Substitutions in a minibinder against a Bacilli pseudouridine synthase

The target was a pseudouridine synthase from Bacilli.

Target sequence: ALFLFYKPRGVISAVEDNKGRKVVTDYFEDVQERLYPVGRLDYDTSGLLVMTNDGELANHLMHPRYALEKKYVAKVEGIPNRPALAPLKTGVSIDGKMTAPAKVEILSTDKAKKTAIVALTIHQGMNHQVKKMFKAVGFPVIKLSREAYGNLTLAGLQPGEHRPIKPQELHDLRQLTGEQEEAH

Starting binder sequence: QSEAELIVARLIIILELLYDDEEIIEEAKQYLKERGLELISEEIAKMTPEQARQVEEALMEFFEQR

The two are predicted to dock like this:
């Protein structure tokens, strides 16, 4: 079984928490299977999280070789312009390593509040990568949401909701990961 | 996934990012409903891409007036 979940903010990407905080599996009481997240989103990050009981599929989807695109939308401090964000496109140094090329788009700015909404598409999964990238260019993230994971989107979901993956979505996801091309 | 569903999905994310106050978000949803652009799954699935862009325009109008 594989589900798409719009993870709310303030929820831990884990099956349980020893401090009793909300965890993602709390939203799956209607599902018999024991689900766990594919990867994780930070506690204060919202958006698309895949949930499954298929360990082989989970490991396959997380494998760096497939470079699945992950699309994020961030509210940031400050009013960036395109030159200020250009290093995100070519690479920035985080934790002593350069990030891979990424796509960035300024969606809106709010001069009164001195904030902006910026979309960032990456294909890596370094620790806290999006937040560290924005910090490195001087526009710290206030709020973050993951909009897409490969071909998967939040269409049809609001925060806290989940749905099963559709057959075509799974097919397309496997095409993106090239599962049928592994010959050993 | 239809173009309209993708447009609306992005707008829901942006609403969540911009506003913490559920009351303001519900007011925005009511503003849309009064214009025939109700944000519920059944209606979103029926929207044309033009209607989805009208959602974006109406939300921009709602929040700019505040």
């Amino acid at each position: 079984a594989l589900f798409l979940f719009y993870k709310p903010r303030g929820v831990i990407s884990a099956v349980e928490d020893n401090k009793g905080r909300k965890v993602v599996t709390d939203y799956f009481e209607d599902v018999q299977e024991r689900l766990y997240p594919v990867g994780r989103l930070d506690y204060d990050t919202s958006g698309l999280l895949v949930m499954t009981n298929d360990g082989e599929l989970a490991n396959h989807l997380m494998h760096p070789r497939y470079a699945l695109e992950k699309k994020y939308v961030a509210k940031v401090e400050g009013i960036p312009n395109r030159p200020a964000l250009a290093p995100l496109k070519t690479g920035v140094s985080i934790d002593g390593k350069m990030t891979a090329p990424a796509k960035v788009e300024i969606l809106s700015t709010d001069k009164a509040k001195k904030t902006a909404i910026v979309a960032l598409t990456i294909h890596q999964g370094m620790n806290h990568q999006v937040k560290k990238m924005f910090k490195a260019v001087g526009f710290p993230v206030i709020k973050l949401s993951r909009e897409a994971y490969g071909n998967l989107t939040l269409a049809g979901l609001q925060p806290g909701e989940h749905r099963p993956i559709k057959p075509q979505e799974l097919h397309d996801l496997r095409q993106l990961t090239g599962e049928q091309e592994e010959a050993h | 996934q239809s173009e309209a569903e993708l447009i609306v999905a992005r707008l829901i994310i942006i609403l969540e990012l911009l506003y913490d106050d559920e009351e303001i978000i519900e007011e925005a949803k009511q503003y849309l409903k009064e214009r025939g652009l109700e944000l519920i799954s059944e209606e979103i699935a029926k929207m044309t891409p033009e209607q989805a862009r009208q959602v974006e325009e109406a939300l921009m109008e709602f929040f700019e007036q505040r």

All structures and binding outcomes here were predicted by computation, and none was measured in an experiment.

The first variant was Q1R/L17Y, with the starting design as the reference. Binder Q1 had touched target A155 and hydrogen-bonded to target E169, while L17, in the binder's first helix, lay against target V73, A74, K143 and L144. The variant was predicted to bind far worse. It could not be placed reliably on the target. Tyrosine may have been too bulky for the leucine's site, but its effect could not be separated from that of Q1R.

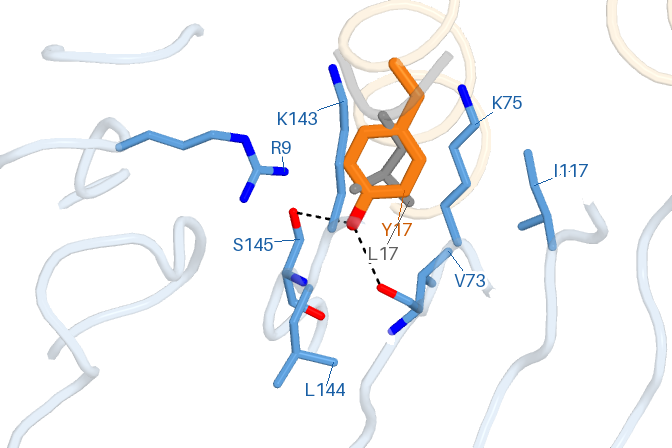
L17Y near target V73, K143 and L144, with the old side chain in gray, the new one in orange and target residues in blue. These views use one predicted model apiece and draw its polar contacts as dashes; the text follows the consensus of the predictions, so the two can differ.

L18R replaced a first-helix leucine that rested on target I117. This substitution was expected to reduce affinity sharply. No dependable binding geometry emerged. Trading a hydrophobic contact for a charged side chain may have been costly in this sequence, though there were no new contacts to confirm it.

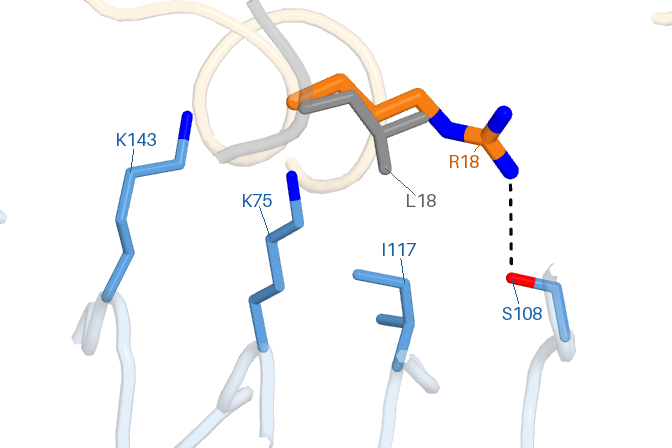
L18R with target K75, S108, I117 and K143.

E38H changed a binder loop residue that had no lasting contact with the target. Predicted binding was about the same, and the reference was kept. Histidine did not engage the target either, which probably explained the indifference, although binder I13 picked up a contact with target Y6 and binder Y19 a backbone hydrogen bond to target K143.

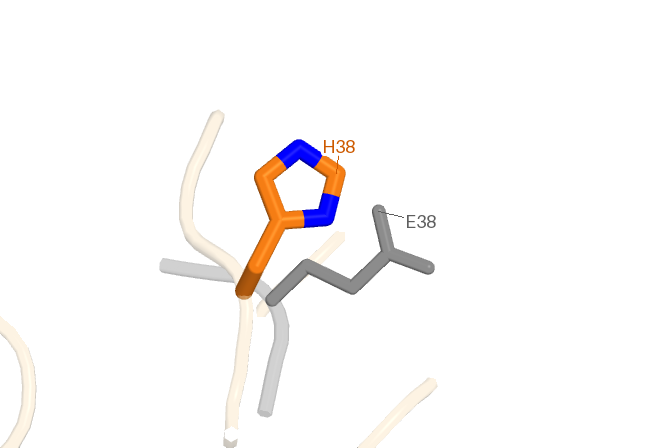
E38H, with the old binder laid onto the new pose and no target residue near enough to draw.

I44V shortened a third-helix side chain that also lacked a steady partner on the target. The variant came out level in the prediction and was not adopted. Valine stayed out of the interface as well, and the backbone hydrogen bond between binder E16 and target K143 dropped out at no apparent cost.

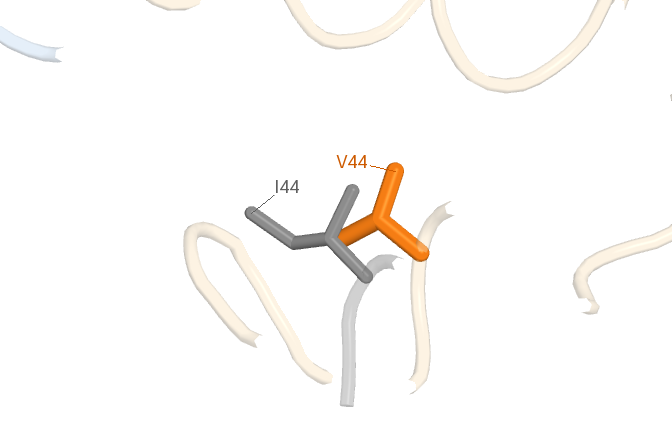
I44V, with no target residue close enough to show.

R10L/I14V altered the first helix. Binder R10 had lain against target L107 and E147, forming a salt bridge with the latter close to the like charge of target K71, while binder I14 only grazed L107. The pair was probably less likely to bind, by the model, and was set aside. L10 kept the contact with target L107, and V14 brushed target I117. The lost salt bridge was a plausible cost, but hydrogen bonds from binder Q1 and E16 also disappeared, and neither substitution was tested alone.

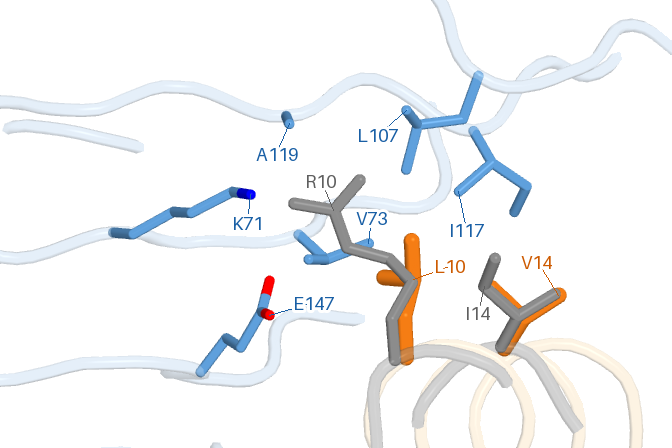
R10L/I14V among target K71, L107, I117 and E147.

Next came E16S/L17Y. Binder E16, in the first helix, had hydrogen-bonded to target Y6 and S46, with a salt bridge to target R9 and a backbone hydrogen bond to target K143. Its neighbor L17 occupied the patch around target V73 and L144. The predicted effect was strongly negative. The model found no convincing complex, and because L17Y was shared with the first variant, suspicion fell on the large ring, without proof.

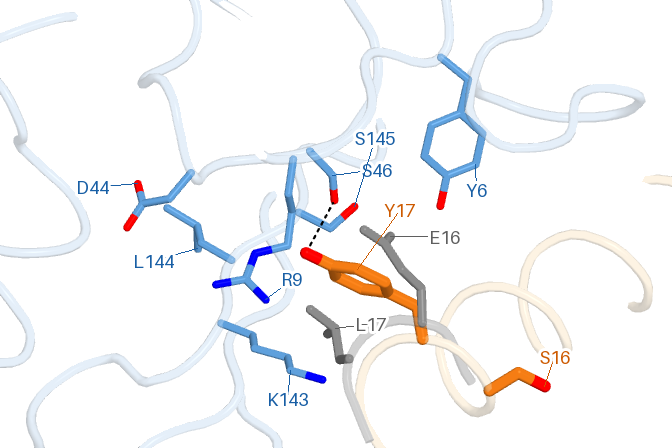
E16S/L17Y beside target Y6, R9, S46, K143 and L144.

E16N exchanged the same glutamate, the partner of target Y6, R9 and S46, for a shorter, neutral amide. It came out far ahead in the prediction and became the reference. N16 gave up those polar contacts, kept the backbone hydrogen bond to target K143 and settled against target P159. Binder A9 now met target A155 and binder I13 met target Y6. Binder R10 was no longer close to target K71, and kept its salt bridge to target E147 without packing against it. The smaller residue may have let the helix seat more snugly, outweighing a salt bridge that had to compete with water.

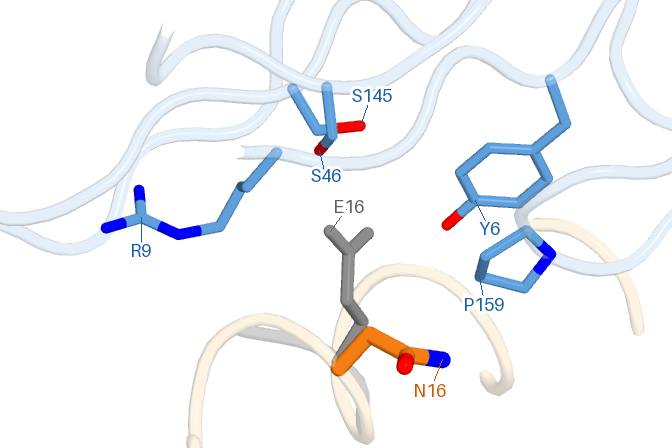
E16N with target Y6, R9, S46, S145 and P159.

On the E16N background, I13A trimmed a first-helix isoleucine nestled among target Y6, V73, E147 and L154. Affinity was expected to fall steeply. The binder had no well-defined position afterward, presumably because a methyl group could not fill the space at the center of this largely hydrophobic contact.

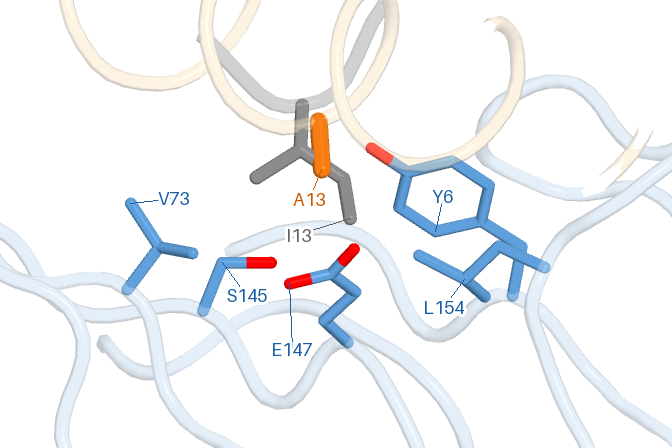
I13A surrounded by target Y6, V73, S145, E147 and L154.

E5D/D20W changed a first-helix glutamate that skimmed target A155 and a loop aspartate that formed a salt bridge with target K143. By the model, this variant was much less likely to bind. Its placement was too uncertain to read contacts from. Replacing the charge partner of K143 with a bulky indole seemed the likelier cause, although E5D could have contributed.

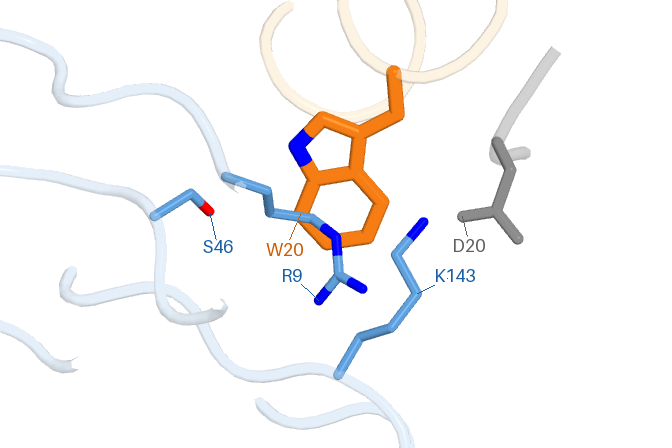
D20W near target R9, S46 and K143, with the variant laid onto the earlier design's pose.

I12F/Y19P replaced a first-helix isoleucine lying on target Q158 and a loop tyrosine with a backbone hydrogen bond to target K143. It fell far behind the reference in the prediction. Both new residues kept those contacts, but binder I13 lost target Y6, binder N16 lost target P159, and binder L17 lost a backbone hydrogen bond to target K143. Binder R10 again approached target K71, and binder L18 gained a backbone hydrogen bond to target K75. Much of the rearrangement seen with E16N was thus undone, suggesting that the larger ring, the rigid proline or both had shifted the helix.

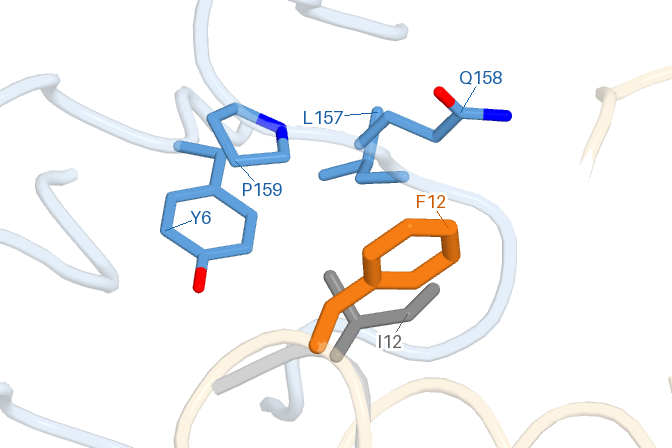
I12F with target Y6, L157, Q158 and P159.

In R10M/L17Y, the outgoing arginine had touched target L107 and paired with target E147, and the outgoing leucine had lain against target V73, K143 and L144. Binding was predicted to be far worse. No trustworthy arrangement of the chains was found. Methionine could not form the salt bridge and tyrosine may have crowded its site, so either could have been responsible.

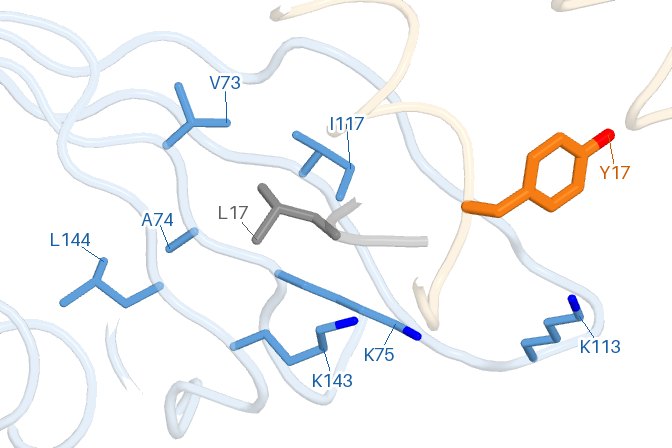
L17Y near target V73, K75, K143 and L144, with the variant laid onto the earlier design's pose.

K29L changed a lysine in the binder's second helix that hydrogen-bonded to target Q158. The predicted effect was large and negative. Leucine, whose side chain cannot donate a hydrogen bond, made only glancing contact with Q158. This suggested that the polar link helped hold the binder in place.

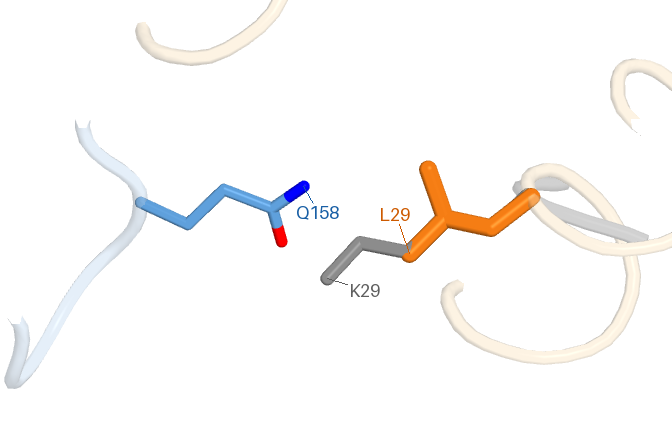
K29L beside target Q158.

L17V put a smaller hydrophobic residue where leucine had touched target V73, K143 and L144 and made a backbone hydrogen bond to K143. It was expected to reduce affinity greatly. The model could not settle on a bound position. Valine has less reach, and its beta branching suits helices poorly. Together with the tyrosine variants, this pointed to a site sensitive to both size and shape.

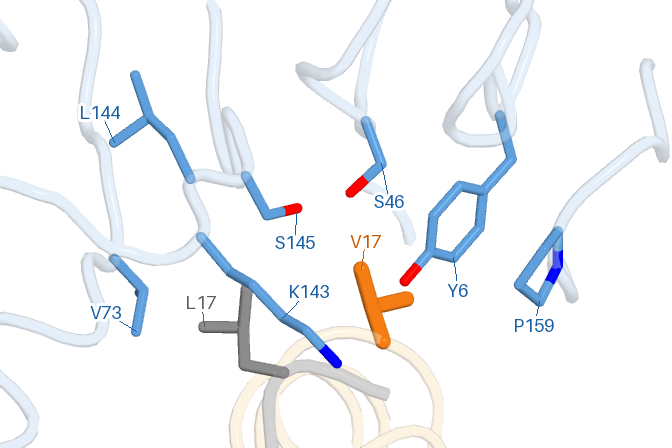
L17V among target Y6, V73, K143, L144 and S145.

L18R/S41A changed the leucine resting on target I117 and a third-helix serine that hydrogen-bonded to the backbone of target G156. The variant was predicted to bind better and became the reference, carrying E16N with it. R18 formed a salt bridge with target D110 and a backbone hydrogen bond to target K75, while A41 sat against target G156. Binder I14 now covered target I117, and binder L17 reached target S145. The new charge pair may have helped while I14 took over the hydrophobic contact. Since L18R alone had fallen far behind on the starting design, any benefit from it apparently depended on E16N, S41A or both, and the gain could not be assigned to either new substitution.

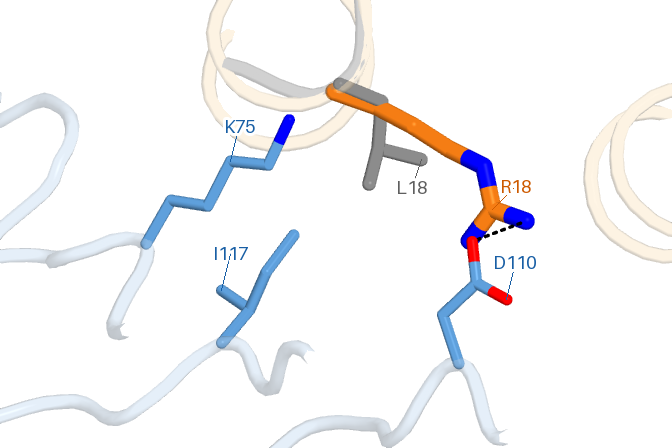
L18R with target K75, D110 and I117.

R10Y/I14R replaced the arginine that by now formed salt bridges with target E105 and E147 and touched target L107, along with the isoleucine on target I117. This variant came out far behind in the prediction. It yielded no reliable complex. Losing the salt bridges and putting a charge on a hydrophobic contact were both plausible causes.

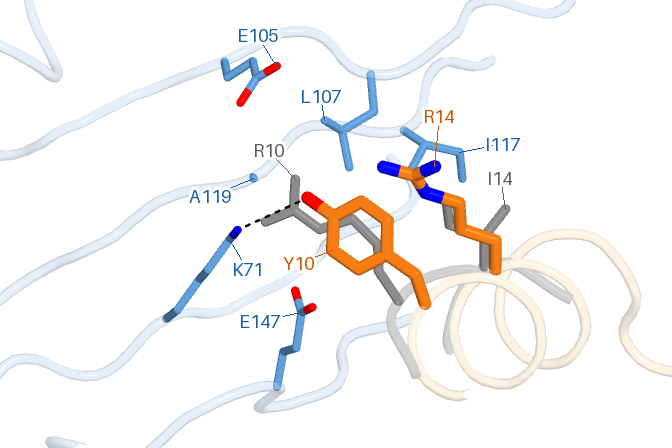
R10Y/I14R near target K71, E105, L107, I117 and E147.

The best design overall was E16N/L18R/S41A, which had a confidently modelled interface and was predicted to bind far better than the start.

Final binder sequence: QSEAELIVARLIIILNLRYDDEEIIEEAKQYLKERGLELIAEEIAKMTPEQARQVEEALMEFFEQR

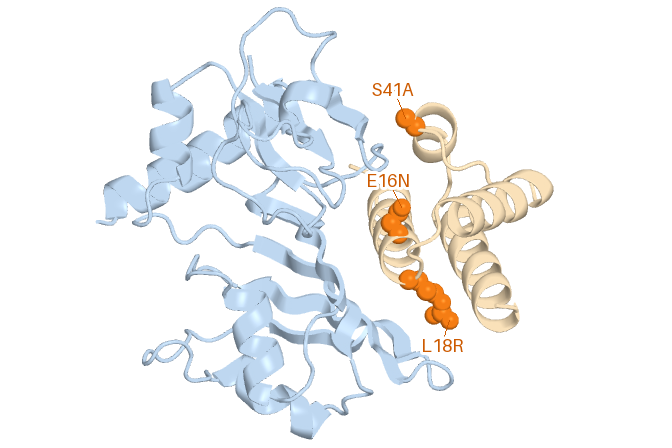
The whole final complex, with the target in pale blue, the binder in pale orange and side chains that differ from the start as orange spheres.

The predictions favored a binder whose first helix laid well-fitted aliphatic side chains across the target's strands. Binder I13 against target Y6, V73 and L154, and binder L17 against target V73, K143 and L144, formed the core, with binder I14 covering target I117. At binder position 16, a compact, neutral asparagine next to target P159 was strongly preferred to glutamate, despite the glutamate's salt bridge.

Around that core, the predictions favored complementary polar partners: binder K29 for target Q158 and, on evidence from paired substitutions only, binder R10 for target E105 and E147 and binder D20 for target K143. Binder R18 facing target D110 and a small A41 against target G156 were favored together in the presence of N16, whereas R18 alone was strongly disfavored. Binder positions 38 and 44 were indifferent to the substitutions tried.

By the model, the clearest things to avoid were shrinking binder I13 or L17 and removing the hydrogen bond donor at position 29. Tyrosine at 17, loss of the charge at 10 or 20, and phenylalanine at 12 with proline at 19 also accompanied poorer predicted binding, though their individual costs remained unresolved.